Notes on an antibody variable domain pair built against the enzyme QueD

The target is QueD, a 6-carboxytetrahydropterin synthase from an unclassified Enterococcus, with the sequence MIITKIFQFDMAHMLDGHDGKCRNLHGHTYKLKTGIKGELIQKGPQKGMVMDYGEIKDIVNENILSKMDHAYIFDKNSNVESEISSILIKNNQKVYCFDERTTAENLSKHIYKILKGKIPNLIFVEVFETPSSSAYFGDYNE

The starting antibody, with each chain numbered sequentially, is VH: EVQLVQSGPELKKPGASVKVSCKASGYDFTVLMLNWVRQAPGQGLEWMGWILFFTGKPTYADDFKGRFVFSLDTSVSTAYLQISSLKAEDTAVYYCERVGKPGNWGQGTLVTVSS VL: DIQVTQSPSSLSASVGDRVTITCITSTDISFFINWYQQKPGKVPKLLISGFSRLQPGVPSRFSGSGSGTDFTLTISSLQPEDVATYYCLQFSGSSDTFGQGTKVEIK

Predicted structure:
């Protein structure tokens, strides 16, 4: 049985060195879809569930959304992106440090790594930059 | 609780070196940015520069380019100010301060340079 | 290279008096100024950020105003615990500059 839960958050970023429009500072309303595989719980107040949705929500809020929502996400290896982050920090703005380009692919890998450590039965995440564009990452690649 | 704890007072002779530490706790160190500020006895505050924890890149005020070196050890969440070839006019209290968050000063480190 | 001229260098006033401290910058810094309070033997404390934003726990008798090149810290009714040296800090650009400080005493 696979259950999913979807979250939404807003971030601004740029892809320094890109030859298209994404080189400019811009924002997305991201969607994060989590996939969890497991057997149905047989006893207790969570009987018939794979995992309590409230528990999933609390873990994702604490570890992902509290840190990323309404943040500027940046690649610390980019001089331009780091200089912008220092201006934002000086003005008490929310930033999120990344150690590579802030692509949906890299973001999905990053979020998966964090959440897998908290939800052992997590099998994938999917990060949407737009309603029609996403990056999928997980332990099973079929 | 966010805290900056600095190393204790130093007594040095002219020509020696000193390394002041500033240990940060309770922060997200991936986005930490620290100022260094000097105050000579009876004088005002002087901005020396800052350091970015996420890159290790220092920026120095013009008067502090040379003998003053900012560095990090991220494994222990600690920033350092090293002063080489100490002069009597380097006698001061040295503060670290978190950029962008009010009220987060280290307690200060008195460095005394005396024959 | 932005210069900051803070005035007066010192003042003495009675409890309940209105106290005004000014900082004038050599170029337009928009709103990028902070005000600090340093009590004798203590570390500096941020009072006001971004010219007018009062920090949590700072009494409402403190206020900041101004823009461009002229900035003012006001203590509407001076209290004994306000005896301190006050500094402005411009932070517009790649370097910062403290004002020279204003020592405030009670008569």

Every complex here was modeled and every binding outcome was computed from those models; nothing was measured.

The first variant carried three replacements: M to Y at position 33 and K to Q at position 101 in VH, and F to T at position 32 in VL. VH M33 had packed against target S86, I89 and K90, VH K101 had hydrogen-bonded to target N92, and VL F32 had only grazed target N91. Together the replacements were predicted to impair binding, so the starting design remained the incumbent. The model gave no pose reliable enough to read new contacts. Tyrosine is bulkier and more polar than methionine, which may have suited the site around I89 less well.

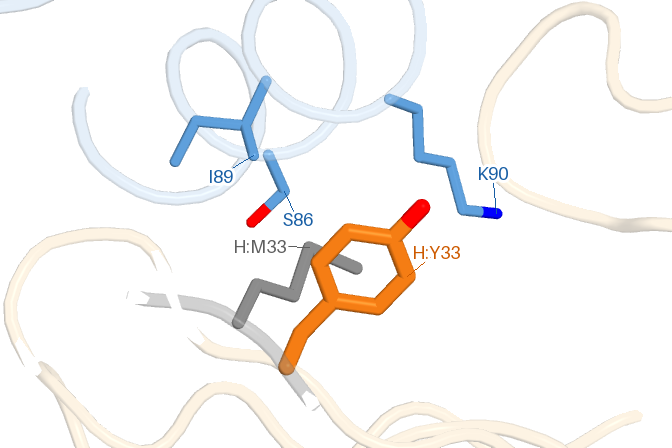
VH M33Y, with the old side chain in gray, the new one in orange and target residues S86, I89 and K90 in blue. These views use one predicted model apiece and draw its polar contacts as dashes; some don't hold up in repeat predictions, and the text doesn't count them.

The next variant made three VH replacements: T to D at position 30, P to S at position 58 and K to R at position 101. T30 had touched target C97 lightly, P58 had no lasting contact with the target, and K101 held its hydrogen bond to target N92. The predicted effect was negative, and the incumbent stood. The new contacts could not be read with confidence. Arginine keeps lysine's positive charge, so a change of charge at position 101 cannot account for the result, and the contacts do not show which replacement was responsible.

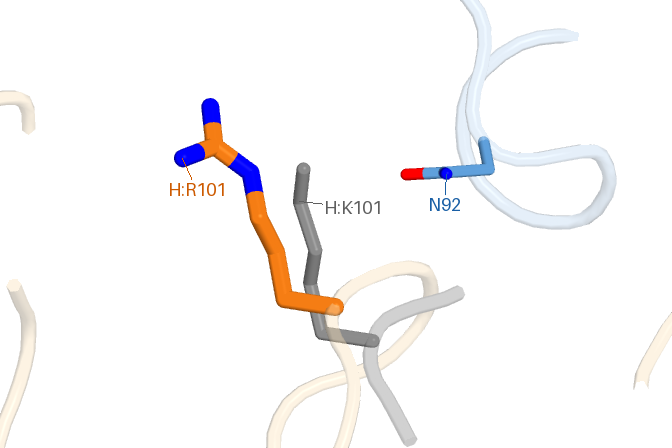
VH K101R beside target N92.

Two replacements followed: F to I at position 29 in VH and F to L at position 32 in VL. VH F29 had no steady contact with the target, and VL F32 met target N91 only at its edge. This variant was predicted to improve binding and became the incumbent, so both replacements were carried forward. The contacts hardly changed: I29 still had no steady contact, and L32 still only brushed N91. They therefore do not explain the gain, although both new residues remained nonpolar.

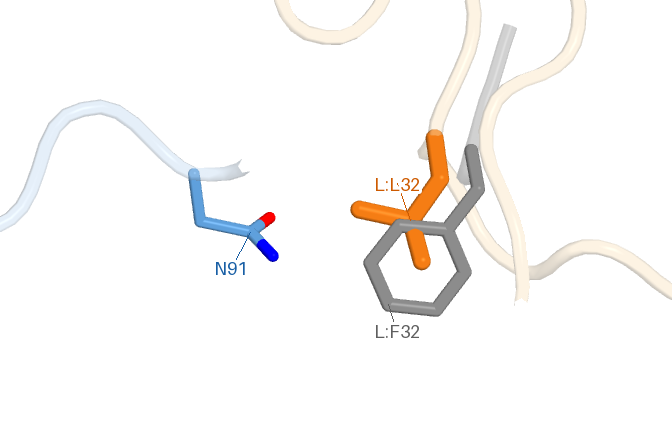
VL F32L beside target N91.

The following variant combined F to L at position 54 and G to P at position 100 in VH with G to I at position 93 in VL. VH F54 had packed on target F74, K76, I89 and C97. VH G100 lightly touched target I89, K90 and N92, while the backbone of VL G93 hydrogen-bonded to target K90. The variant was inferior by the score, by a large margin, and was set aside. No dependable pose emerged. Leucine is smaller than phenylalanine and not aromatic, so it may have covered less of the patch around F74 and I89, but the other two replacements may also have contributed.

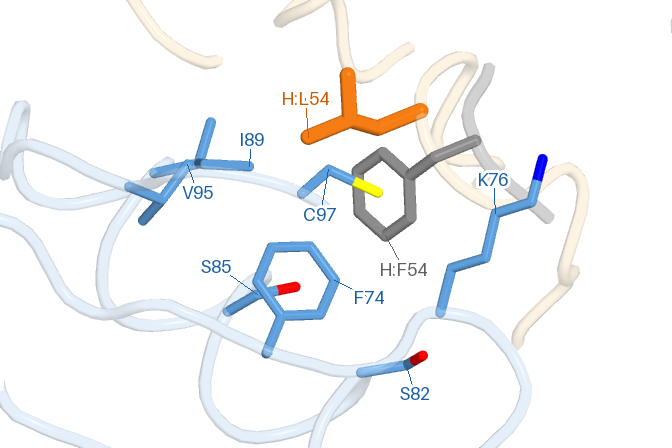
VH F54L among target residues F74, K76, S82, S85, I89, V95 and C97.

Next came T to I at position 30 in VH and S to Y at position 92 in VL. The old threonine made slight contact with target C97, and the old serine made slight contact with target K90. The pair was predicted to destabilize the complex strongly, and the incumbent was kept. The new side chains could not be placed reliably, and such light earlier contacts do not explain so large a loss.

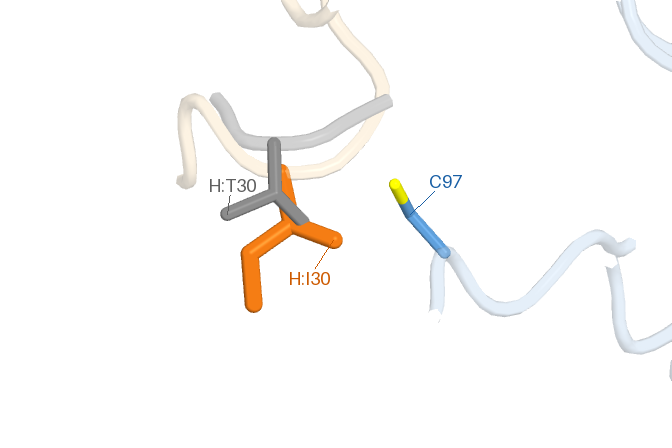
VH T30I beside target C97.

Another variant paired K to R at position 57 in VH with S to G at position 92 in VL. VH K57 had formed a salt bridge with target E83, and VL S92 had skimmed target K90. The predicted effect was strongly negative, so neither replacement was kept. The new contacts were too uncertain to interpret. Arginine, like lysine, is positively charged, so lost charge is not the reason; its larger head group may have fitted less well, though glycine at position 92 could equally have mattered.

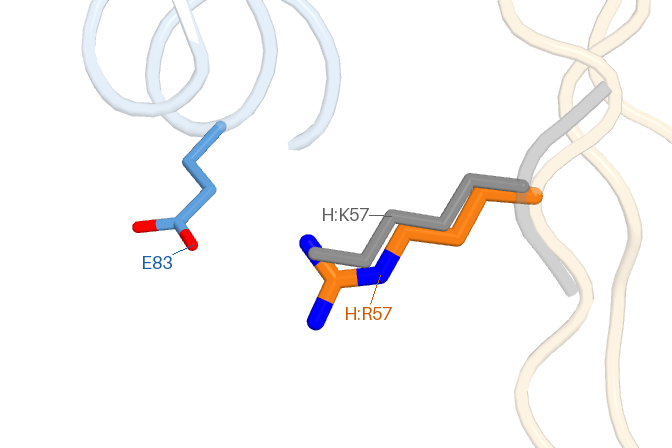
VH K57R beside target E83.

Four replacements were then made together: F to Q at position 54 in VH, and F to N at position 91, S to D at position 92 and D to N at position 96 in VL. VH F54 covered target F74, K76, I89 and C97. VL F91 packed on target K90 and hydrogen-bonded to it through its backbone, S92 grazed the same lysine, and D96 formed a salt bridge with it. By the score this variant was far inferior to the incumbent, which remained in place. No new contact could be assigned with confidence. Asparagine is neutral, so N96 could not have kept the salt bridge with K90, a likely part of the loss but not a proven one.

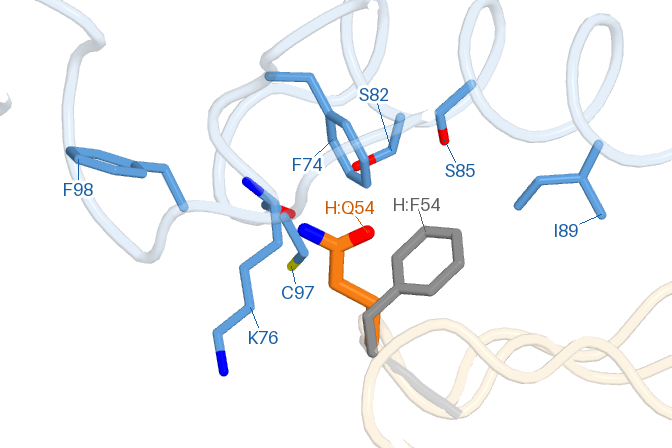
VH F54Q, with the variant laid onto the earlier design's pose, near target residues F74, K76, S82, S85, I89, C97 and F98.

The next variant changed only VL: R to T at position 53 and F to V at position 91. R53 had no steady contact with the target, whereas F91 packed on target K90 and gave it a backbone hydrogen bond. The variant was predicted to impair binding and was not adopted. Its pose was too uncertain to show what V91 touched. Valine offers less surface than phenylalanine to lie against K90, which may have contributed, but the effect of R53T was not separated.

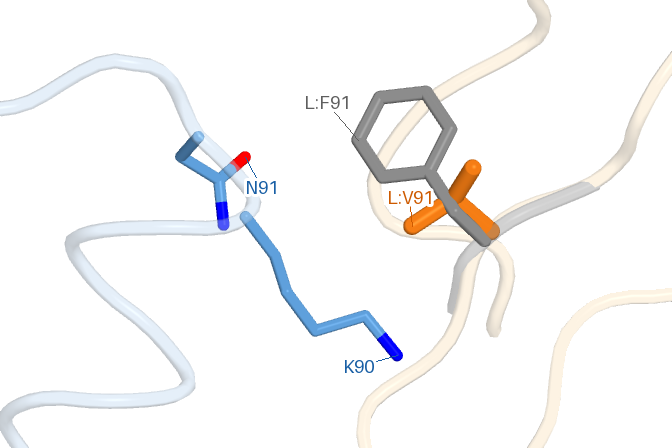
VL F91V near target residues K90 and N91.

F to Q at position 54 in VH was then combined with F to D at position 91 and D to E at position 96 in VL. The old residues made the contacts already described: F54 on the patch of F74, K76, I89 and C97, and F91 and D96 on K90. The complex was predicted to be much less stable, and the incumbent was unchanged. Again, no trustworthy pose was available. Glutamate keeps the negative charge of aspartate, so missing charge at position 96 does not explain this result; polar glutamine in place of an aromatic ring on a largely nonpolar patch is a more plausible contributor.

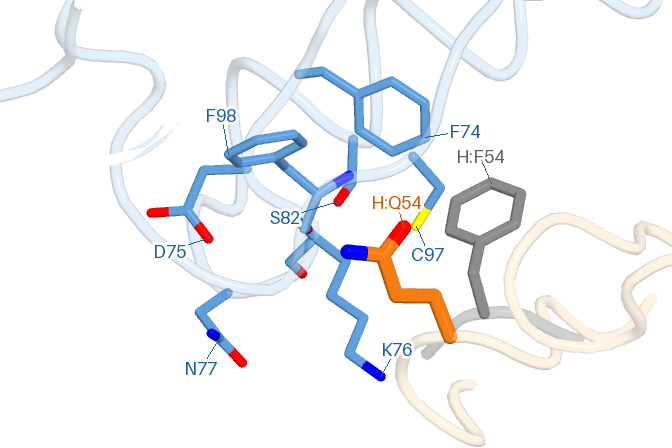
VH F54Q, with the variant laid onto the earlier design's pose, near target residues F74, D75, K76, N77, S82, C97 and F98.

Position 54 changed again, from F to W in VH, together with G to L at position 93 in VL. VH F54 packed on target F74, K76, I89 and C97, and VL G93 supplied a backbone hydrogen bond to target K90. The variant was superior by the score and became the incumbent with both replacements. W54 packed on F74, K76 and I89 and added a hydrogen bond to target S82. L93 gave up the backbone bond but packed on target I87, while the backbone of VL S92 now bonded to K90. VH T30 gained packing on C97, and VH T55 lost its packing on K76. Tryptophan's large aromatic surface and polar ring group probably suited this mixed patch, although the share owed to L93 is unknown.

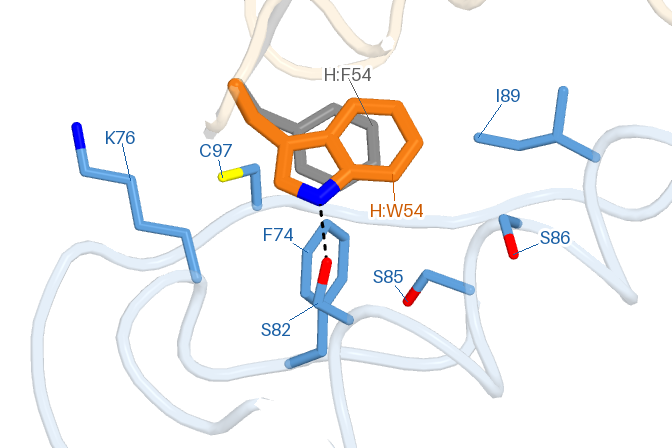
VH F54W among target residues F74, K76, S82, S85, S86, I89 and C97.

The next variant brought L to Q at position 52, T to D at position 55 and K to R at position 101 in VH, with F to V at position 91 in VL. L52 had touched target S86 lightly, T55 had lightly met target K76 and S82, K101 had grazed target N92, and F91 had packed on target K90. Binding was predicted to improve, and all four replacements entered the incumbent. Q52 and D55 kept the same light contacts. R101 hydrogen-bonded to N92, while V91 retained only slight contact with K90. VL F31 began to pack on target I87, and VH M33 no longer packed on K90. The new bond from R101 may have helped, but R101 and V91 had each appeared in a variant that scored worse, so their value may depend on the surrounding residues.

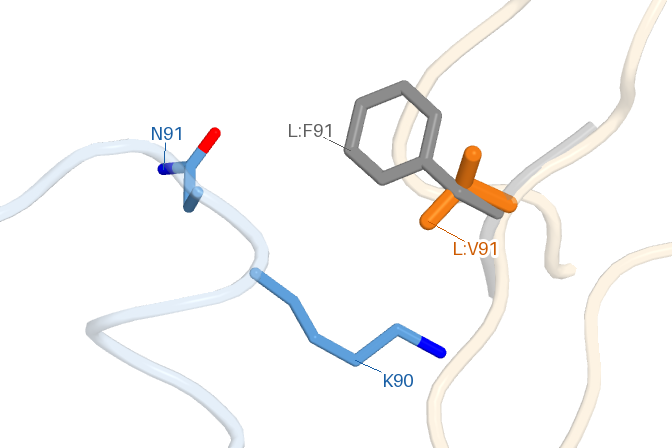
VL F91V near target residues K90 and N91.

G to L at position 100 in VH was tried with S to Q at position 95 in VL. The glycine lightly touched target I89, K90 and N92, and the serine lightly touched target K90. The predicted effect was negative and large, and the incumbent was retained. The variant's contacts could not be resolved. Leucine puts a side chain where glycine had none, so crowding is a reasonable inference, though Q95 was not tested apart from it.

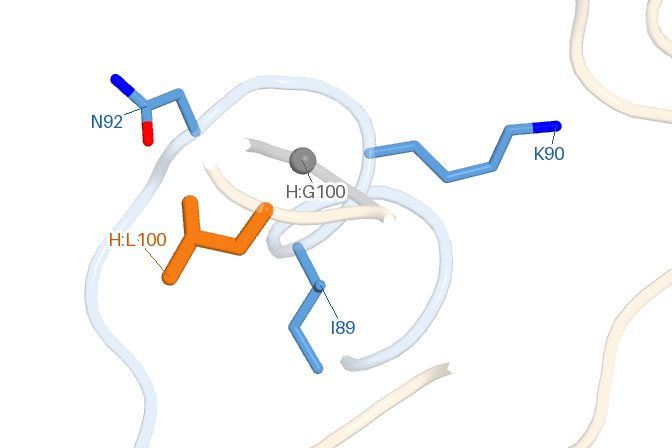
VH G100L near target residues I89, K90 and N92.

Two neighboring VL residues were replaced next: S to N at position 95 and D to P at position 96. S95 made marginal contact with target K90, and D96 held its salt bridge to the same residue. This variant was predicted to bind far less well than the incumbent and was discarded. No clear pose was obtained. Proline carries no side-chain charge, so it could not have preserved the salt bridge, which probably contributed to the loss.

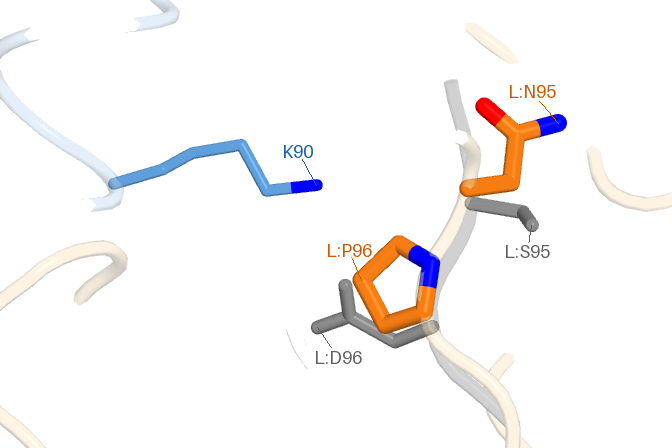
VL S95N and D96P, with the variant laid onto the earlier design's pose, beside target K90.

Then Q to R at position 52 in VH was joined by S to R at position 92 and S to N at position 94 in VL. Q52 had only brushed target S86, S92 had a backbone hydrogen bond to target K90, and S94 touched K90 lightly. The new combination was predicted to stabilize the complex, and it replaced the incumbent with all three changes. R52 packed on target S82, hydrogen-bonded to S86 and formed a salt bridge with E83. R92 kept the backbone bond, and N94 kept its light contact. The clearest likely reason is the attraction between positive R52 and negative E83, though the VL replacements were not tested separately.

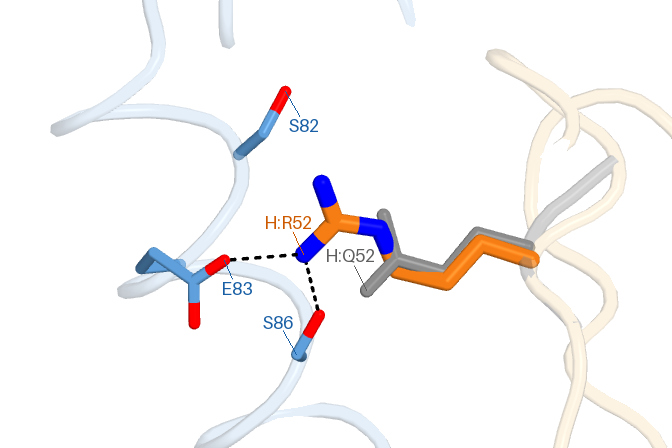
VH Q52R among target residues S82, E83 and S86.

The variant after that returned VH position 54 from W to F and made two VL replacements, F to A at position 51 and Q to E at position 55. W54 packed on target F74, K76 and I89 and hydrogen-bonded to S82; neither VL residue had steady contact with the target. The variant was inferior by the score, so W54 and the original VL residues stayed. F54 packed on F74, K76, S82 and C97, but the hydrogen bond to S82 was gone, as expected for a side chain with no polar group. VH V31 lost packing on Y96 and C97, and R92 lost its backbone bond to K90, while R101 gained packing on N92 and V91 a backbone bond to K90. A51 and E55 still made no steady contact.

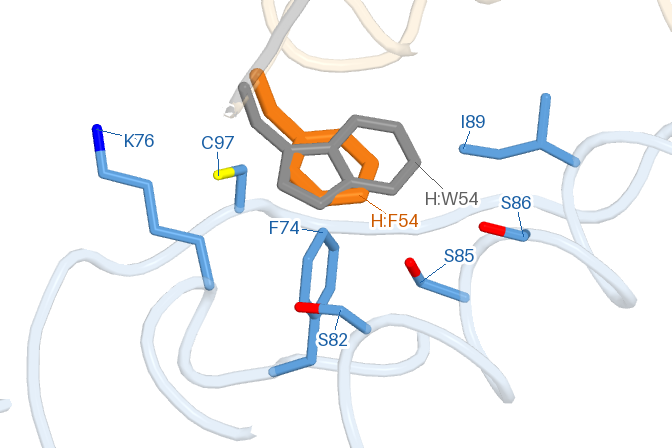
VH W54F among target residues F74, K76, S82, S85, S86, I89 and C97.

W to F at position 54 in VH was also paired with R to T at position 53 in VL. W54 had the contacts just described, and R53 had no steady contact with the target. The pair was predicted to weaken binding greatly, leaving the incumbent in place. The new contacts were not dependable. Losing tryptophan's hydrogen bond to S82 may have contributed, but it does not explain the size of the drop, and the effect of T53 remained unseparated.

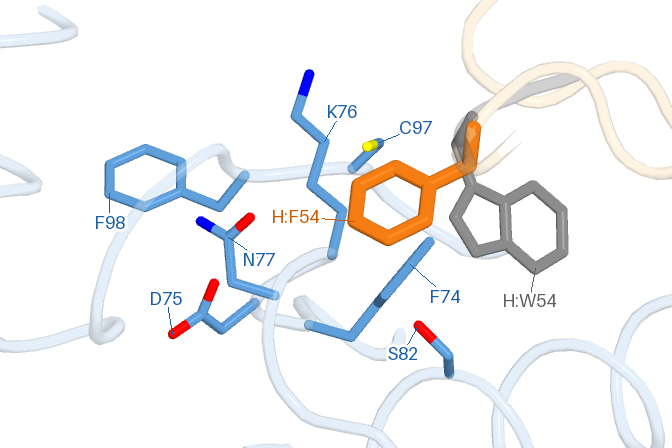
VH W54F, with the variant laid onto the earlier design's pose, near target residues F74, D75, K76, N77, S82, C97 and F98.

Four replacements were next combined: M to Q at position 33, W to L at position 54 and K to Y at position 57 in VH, and R to Q at position 92 in VL. M33 packed on target S86 and I89, W54 held its patch and its bond to S82, K57 formed a salt bridge with target E83, and the backbone of R92 bonded to target K90. The predicted effect was strongly negative, and none of the four was kept. No firm pose was found. Tyrosine lacks lysine's positive charge and could not have kept the salt bridge with E83, one probable cause among several.

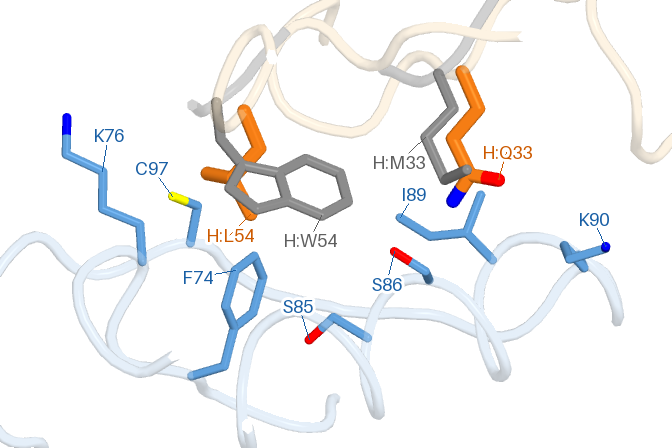
VH M33Q and W54L, with the variant laid onto the earlier design's pose, near target residues F74, K76, S85, S86, I89, K90 and C97.

The best design overall was the one that introduced R52 in VH with R92 and N94 in VL. It was predicted to bind far better than the starting antibody, and its sequence is VH: EVQLVQSGPELKKPGASVKVSCKASGYDITVLMLNWVRQAPGQGLEWMGWIRFWDGKPTYADDFKGRFVFSLDTSVSTAYLQISSLKAEDTAVYYCERVGRPGNWGQGTLVTVSS VL: DIQVTQSPSSLSASVGDRVTITCITSTDISFLINWYQQKPGKVPKLLISGFSRLQPGVPSRFSGSGSGTDFTLTISSLQPEDVATYYCLQVRLNSDTFGQGTKVEIK

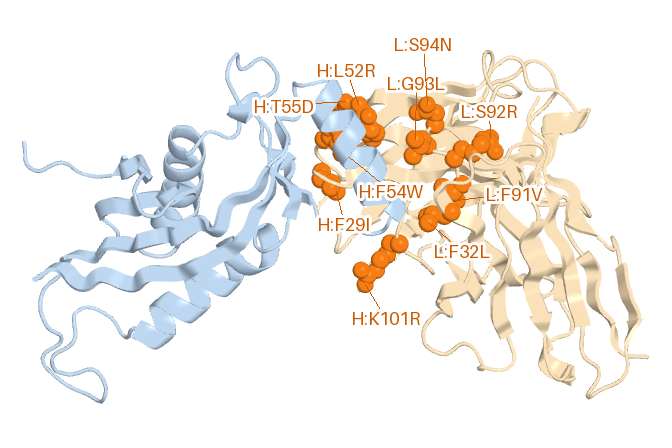
The whole final complex, with the target in pale blue, the binder in pale orange and the side chains that differ from the start as orange spheres.

The predictions favor a binder that matches a nonpolar patch flanked by charges. At VH position 54 they favor a large aromatic side chain, tryptophan above all, against target F74, K76 and I89 with a bond to S82; every variant with leucine, glutamine or a return to phenylalanine there scored worse, always alongside other changes. VH V31 and M33 add nonpolar contact with V95, Y96, C97 and I89, and both tyrosine and glutamine at position 33 appeared only in losing variants.

Target E83 calls for positive charge, supplied by VH R52 and K57. Lysine is the safer choice at position 57, since the variants with arginine or tyrosine there lost. Target K90 calls for negative charge at VL position 96, where aspartate was favored and asparagine, glutamate and proline all came with losses. VL L93 and F31 offer nonpolar contact to I87, while VL R92 meets K90 through its backbone, so its side chain's role is unclear.

The predictions advise against filling VH G100, where proline and leucine both accompanied large losses. VH R101 and VL V91 deserve caution, because each appeared in both a losing and a winning variant. Most replacements were tested in company, so these preferences are best treated as hypotheses to test one at a time.